Designing a minibinder for a Lactococcus DUF1642 protein

The target is a DUF1642 domain-containing protein from Lactococcus.

Target sequence: MTKTFEEVPVATVEVIPTFDGNEIKFKPLSKLENYLIAEGEVELYLRTQHQPLPEVPECVAEGIESIPRYYSAFGAMLLVKNKFEKRPEDNEDWMYLYNWLFDLENEKNNQDLFVRAWLDGYTVQKPKRFYLKHIDMSKADKELDYYLAKEDDGTLSHDMPNKGQFPWHPESRFTQKEIDSMQTGSYEKIEVEK

Starting binder: SEAVREFIRENLELFERLDPEVLARLAADVRRQLAALAADGGVPIPGQPAPVIDPSESDEELIAVFALYRMPAEEREEVLREVR

Every complex structure here is computed, and every effect on binding is judged from those models rather than measured.

1. Problem: Is editing the binder's Phe7 to Thr, Arg17 to Tyr and Ala67 to His likely to strengthen binding? Solution: No, it probably weakens it greatly. In the template, meaning the best design so far, Phe7 rests against the target's Phe74 and Leu78, Arg17 forms a salt bridge with target Glu107, and Ala67 grazes target Phe74. The mutant has no reliable modelled pose. Losing an aromatic ring, losing a charge pair or crowding a small site could each contribute.

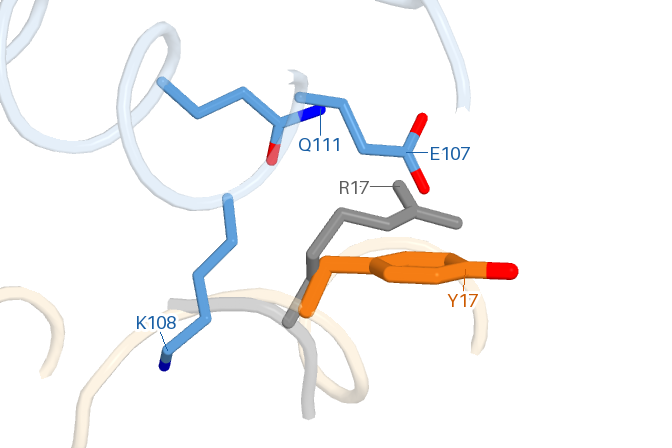
Arg17 to Tyr near target Glu107, Lys108 and Gln111, with the old side chain gray, the new one orange and the target's residues blue. In every panel, a dashed line is a polar contact in that particular model; the text goes by what most predictions agree on, which may be fewer bonds.

2. Problem: Is there any binding benefit from Val22 to Asn, Arg25 to Asp and Met71 to Phe? Solution: None; the set is a large predicted liability. The template's Val22 touches target Asp112 and Val115, its Arg25 pairs with target Asp120, and its Met71 skims target Tyr71. The mutant cannot be placed with confidence. Swapping a salt-bridging base for an acid is a plausible cause, though not an isolated one.

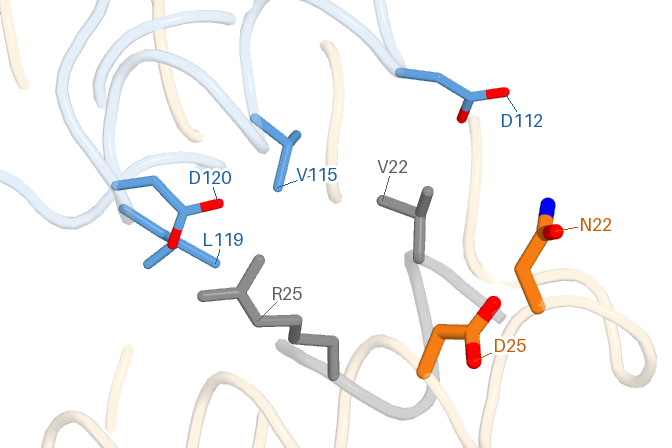
Arg25 to Asp and Val22 to Asn, laid onto the template's pose, with target Asp112, Val115, Leu119 and Asp120.

3. Problem: Is binding lost with Asp19 to Pro, Ile45 to Ser and Pro72 to Thr? Solution: Yes, predicted binding declines sharply. The binder's Asp19 hydrogen-bonds through its backbone to target Asp112, and its Pro72 lies against target Tyr70 and Tyr71. Ile45 has no lasting contact. No dependable pose emerges, but proline lacks a backbone NH and may be unable to keep the bond to Asp112.

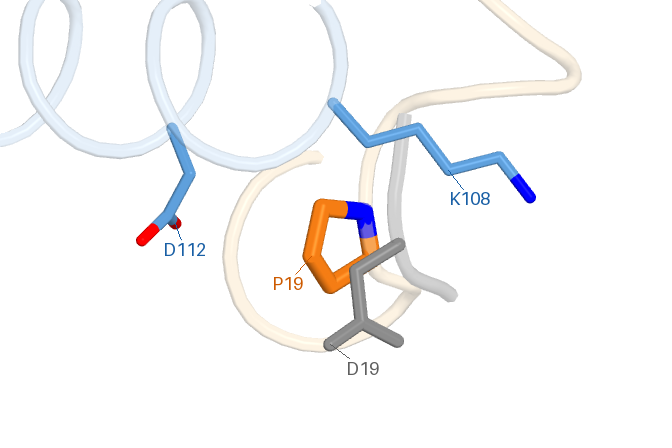
Asp19 to Pro beside target Lys108 and Asp112.

4. Problem: Do Leu14 to Tyr, Arg17 to Leu and Glu78 to Trp leave binding intact? Solution: No, they are expected to impair it. The binder shifts, and position 14 leaves target Phe74 and Leu78 for Lys81. Leu17 still touches target Glu107 and gains a backbone hydrogen bond to Lys108, but cannot form a salt bridge. Trp78 trades bridges to target Lys83 and Lys86 for packing against Asn82 and Lys86. The new contacts apparently fail to repay the lost ones.

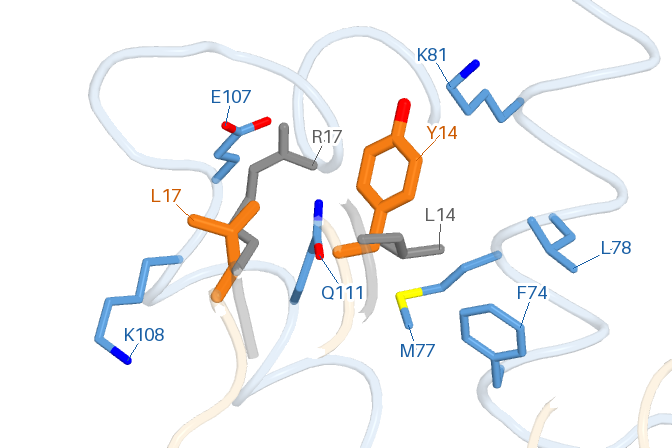
Arg17 to Leu and Leu14 to Tyr with target Phe74, Leu78, Lys81, Glu107 and Lys108.

5. Problem: Suppose Arg17 to Glu, Leu26 to Phe and Arg70 to Leu are present. Does the design become a poorer binder? Solution: Yes, a far poorer one by prediction, with no trustworthy pose. The edits reverse the charge facing target Glu107 and enlarge the side chain meeting target Val115. They also remove the arginine that lies along target Tyr70 and Tyr71 and hydrogen-bonds to the Tyr70 backbone, a bond leucine's side chain cannot make. The blame cannot be divided.

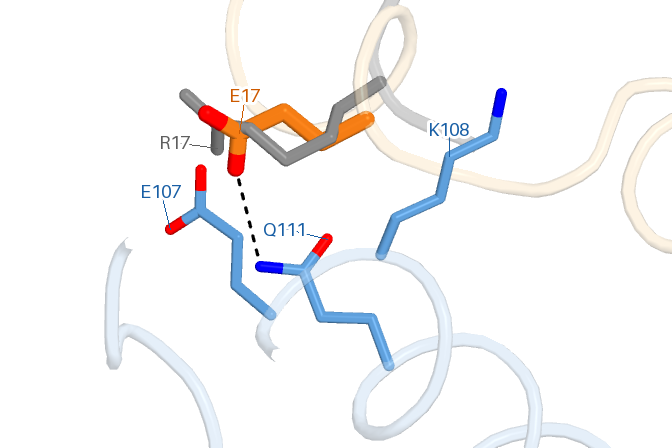
Arg17 to Glu near target Glu107, Lys108 and Gln111.

6. Problem: How does binding shift, if at all, with Asp19 to Ser, Ala50 to Val and Ile53 to Pro? Solution: It shifts upward in the model. The binder's Asp19 holds a negative charge close to target Asp112. In a shifted pose, Ser19 removes that repulsion, keeps the backbone bond and adds a hydrogen bond to the same aspartate. Positions 50 and 53 make no steady target contact, so serine is the likeliest contributor. All three edits enter the template.

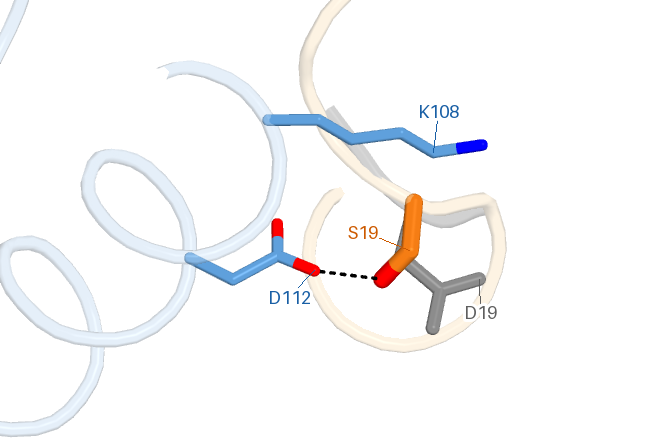
Asp19 to Ser beside target Lys108 and Asp112.

7. Problem: Are Leu18 to Ile, Leu26 to Ala and Met71 to Ile likely to strengthen binding? Solution: No, they probably weaken it severely. The pose moves, and Ile18 adds target Phe74 and Asp112 to its contact with Gln111. However, Ala26 leaves target Val115 for Phe74, and the binder's positions 71 and 72 both lose target Tyr71. These losses may outweigh the added packing.

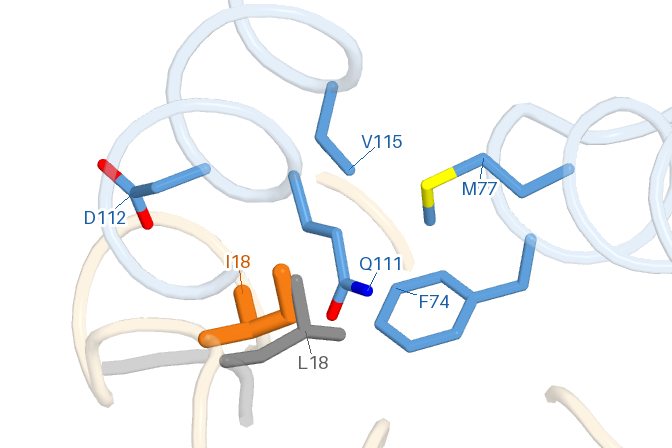
Leu18 to Ile among target Phe74, Gln111, Asp112 and Val115.

8. Problem: Does any binding benefit come from Leu18 to Val, Gly41 to Asp and Glu82 to Arg? Solution: None; they are a predicted liability. Leu18 sits against target Gln111, which the shorter valine only brushes. Arg82 gives up a salt bridge with target Lys86 for a hydrogen bond to target Asn82, while position 41 stays off the interface. Looser packing and the lost charge pair could both matter.

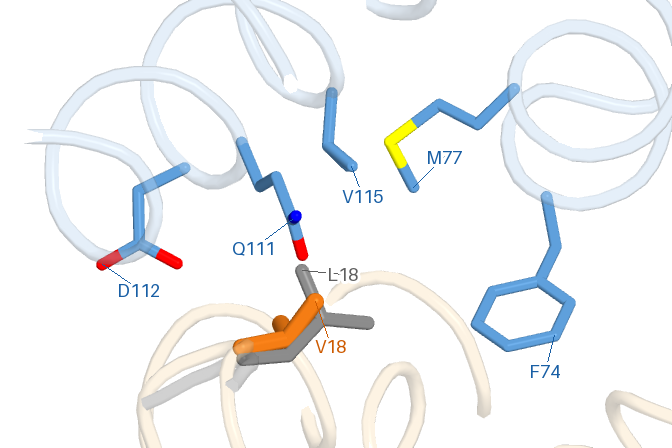
Leu18 to Val near target Met77, Gln111 and Asp112.

9. Problem: Is binding lost with Leu12 to Arg, Val22 to Thr and Val30 to Ala? Solution: No, the model shows a gain. Threonine has nearly valine's shape, so Thr22 keeps touching target Asp112 and Val115 while its hydroxyl adds a hydrogen bond to Asp112. The pose adjusts, bringing the binder's Leu14 against target Gln111. Positions 12 and 30 lack steady contacts, which points to threonine without proving its role. All three edits join the template.

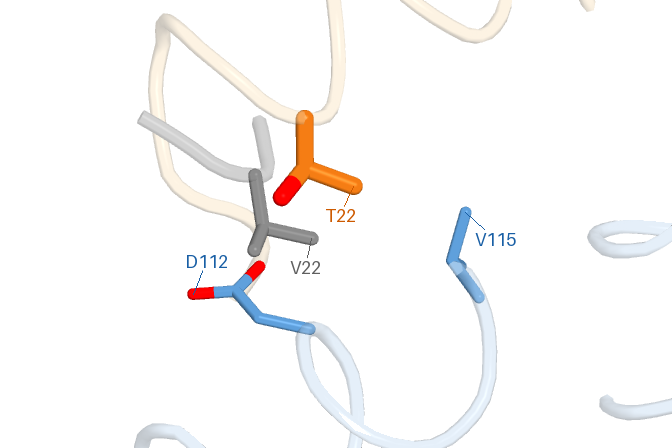
Val22 to Thr with target Asp112 and Val115.

10. Problem: Do Leu14 to His, Thr22 to Lys and Arg70 to Met leave binding intact? Solution: No, they are predicted to impair it badly, leaving no credible pose. Histidine brings polarity where Leu14 meets target Phe74 and Met77. Lysine could complement target Asp112, but may be too long for threonine's place. Methionine cannot repeat arginine's hydrogen bond to the target's Tyr70 backbone. Any of these might be responsible.

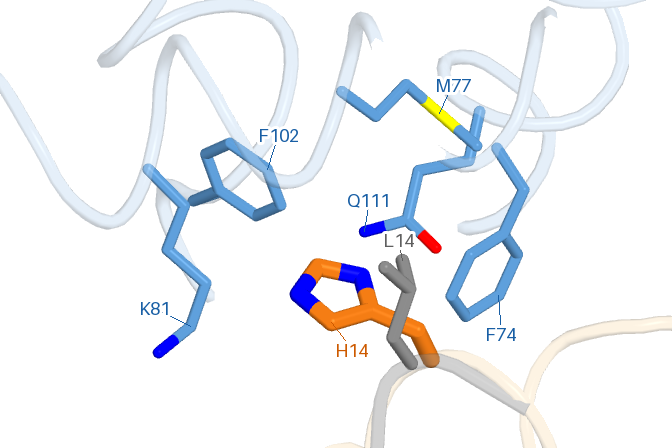
Leu14 to His, laid onto the template's pose, with target Phe74, Met77 and Gln111.

11. Problem: Suppose Glu13 to Pro, Leu18 to Ile and Ala67 to Lys are present. Is this a poorer binder? Solution: Yes, a much poorer one in the model, and its placement is uncertain. The binder's Glu13 makes no regular target contact, but proline may disrupt its helix. Leu18 and Ala67 both touch target Phe74, where altered branching or a long, charged side chain could spoil the fit.

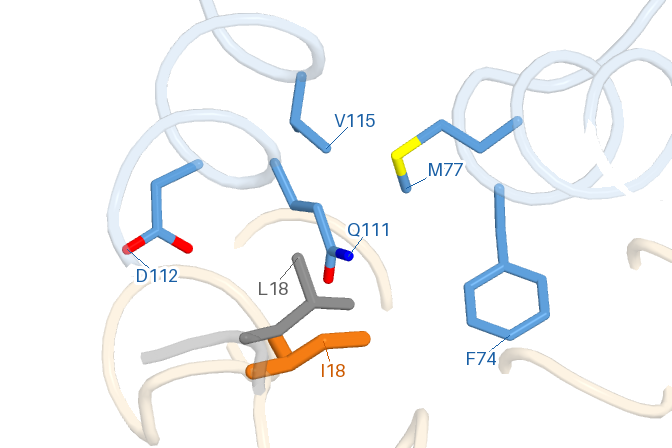
Leu18 to Ile, laid onto the template's pose, with target Phe74, Met77 and Gln111.

12. Problem: Which way does binding move, if at all, with Glu13 to Asp, Leu14 to Tyr and Gly41 to Asp? Solution: Predicted binding hardly moves, so the template stands. In a shifted pose, Tyr14 keeps target Phe74 and Gln111 and exchanges Met77 for Leu78 and Phe102. The binder's Arg17 gains hydrogen bonds to target Lys108 and Gln111, and neither new aspartate engages the target. Tyrosine can evidently fit here, so mutant 4's decline may reflect its other edits or its different template.

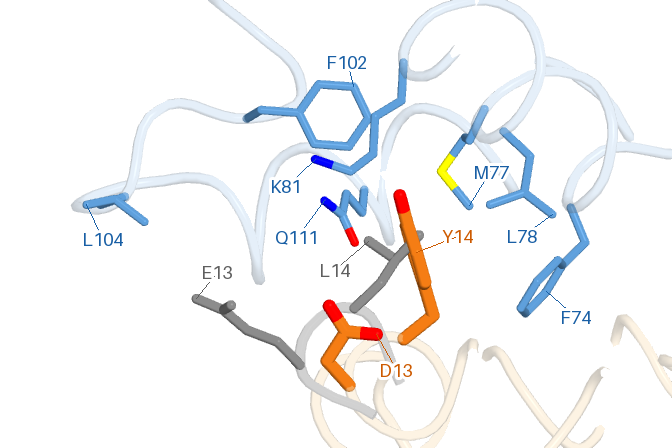
Leu14 to Tyr and Glu13 to Asp with target Phe74, Met77, Leu78, Phe102 and Gln111.

13. Problem: Are Phe15 to Lys, Arg25 to Lys and Glu75 to Asp likely to strengthen binding? Solution: No, they probably weaken it. Lys25 and Asp75 preserve the salt bridges to target Asp120 and Lys83, and Asp75 adds a hydrogen bond to target Tyr71. Lys15 still touches target Phe74, but the binder's Phe7, Asn11 and Leu14 lose target Phe74, Leu78 and Met77, respectively. Replacing an aromatic ring with a charge may loosen this hydrophobic cluster.

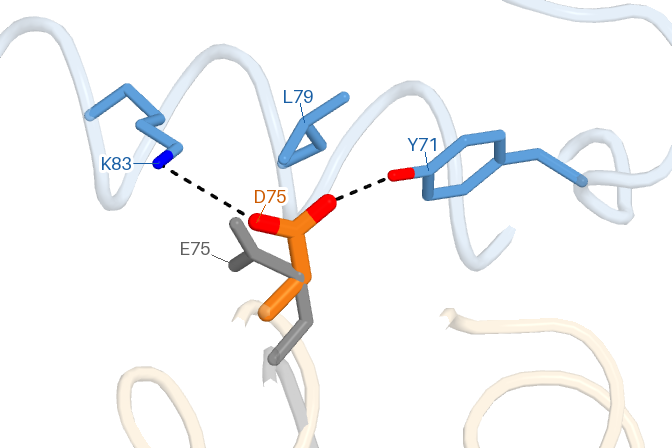
Glu75 to Asp with target Tyr71, Leu79 and Lys83.

14. Problem: Is there any binding benefit from Arg17 to Asp, Gln33 to Lys and Val79 to Asn? Solution: No benefit and no harm are predicted, and the template stays. Position 17 moves from target Gln111 to Lys108 and the like-charged Glu107. Asn79 gains a hydrogen bond to target Asn82, and position 33 remains out of contact. The binder's Glu75 swaps its bridge to target Lys83 for a hydrogen bond to Tyr71. Gains and losses may cancel, and arginine seems dispensable at 17.

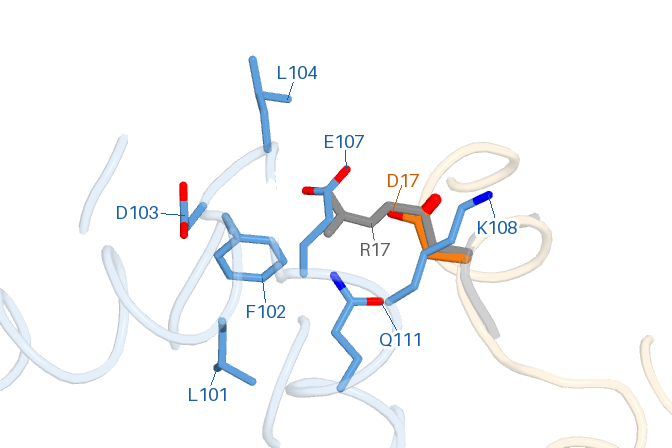
Arg17 to Asp near target Leu104, Glu107, Lys108 and Gln111.

15. Problem: Is binding lost with Arg17 to Asp, Ala67 to Leu and Arg70 to Lys? Solution: Yes, computed binding declines. Asp17 makes the same contacts as in mutant 14, casting suspicion on the other edits. Leu67 still meets target Phe74, but its bulk may drive the accompanying shift in pose. Lys70 keeps the hydrogen bond to the target's Tyr70 backbone yet loses Tyr71, perhaps because it lacks arginine's broad, flat end.

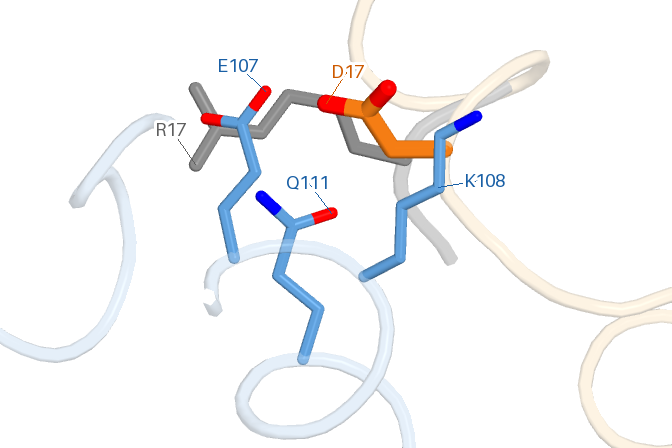
Arg17 to Asp, with the template laid onto the new pose, near target Glu107, Lys108 and Gln111.

The best design is mutant 9, with a confidently modelled interface and far better predicted binding than the start. It carries Leu12 to Arg, Asp19 to Ser, Val22 to Thr, Val30 to Ala, Ala50 to Val and Ile53 to Pro.

Final binder: SEAVREFIRENRELFERLSPETLARLAADARRQLAALAADGGVPIPGQPVPVPDPSESDEELIAVFALYRMPAEEREEVLREVR

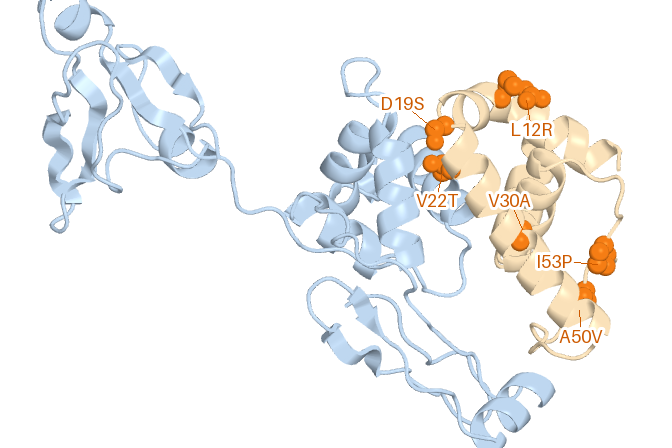
The final complex, with the target pale blue, the binder pale orange and the side chains that differ from the start as orange spheres.

What does this target want? The predictions favor hydrophobic cover for its Phe74 and the neighboring Met77 and Leu78, supplied by the binder's Phe7, Leu14, Phe15, Leu18, Ile63 and a small Ala67. At target Asp112 they favor small, neutral hydroxyl side chains, Ser19 and Thr22, with the binder's Leu26 against Val115 nearby. They also favor the binder's Arg70 and Pro72 against target Tyr70 and Tyr71, a base at 25 for target Asp120, and acids at 75 and 78 for target Lys83 and Lys86. Position 17 appears more forgiving, and 14 can accept tyrosine.

Because every mutant combines edits, the warnings are inferences. The models argue against an acid or proline at binder position 19, an acid at 25, lysine at 15, bulk at 67, and replacing Leu18 or Arg70, even with a close chemical relative.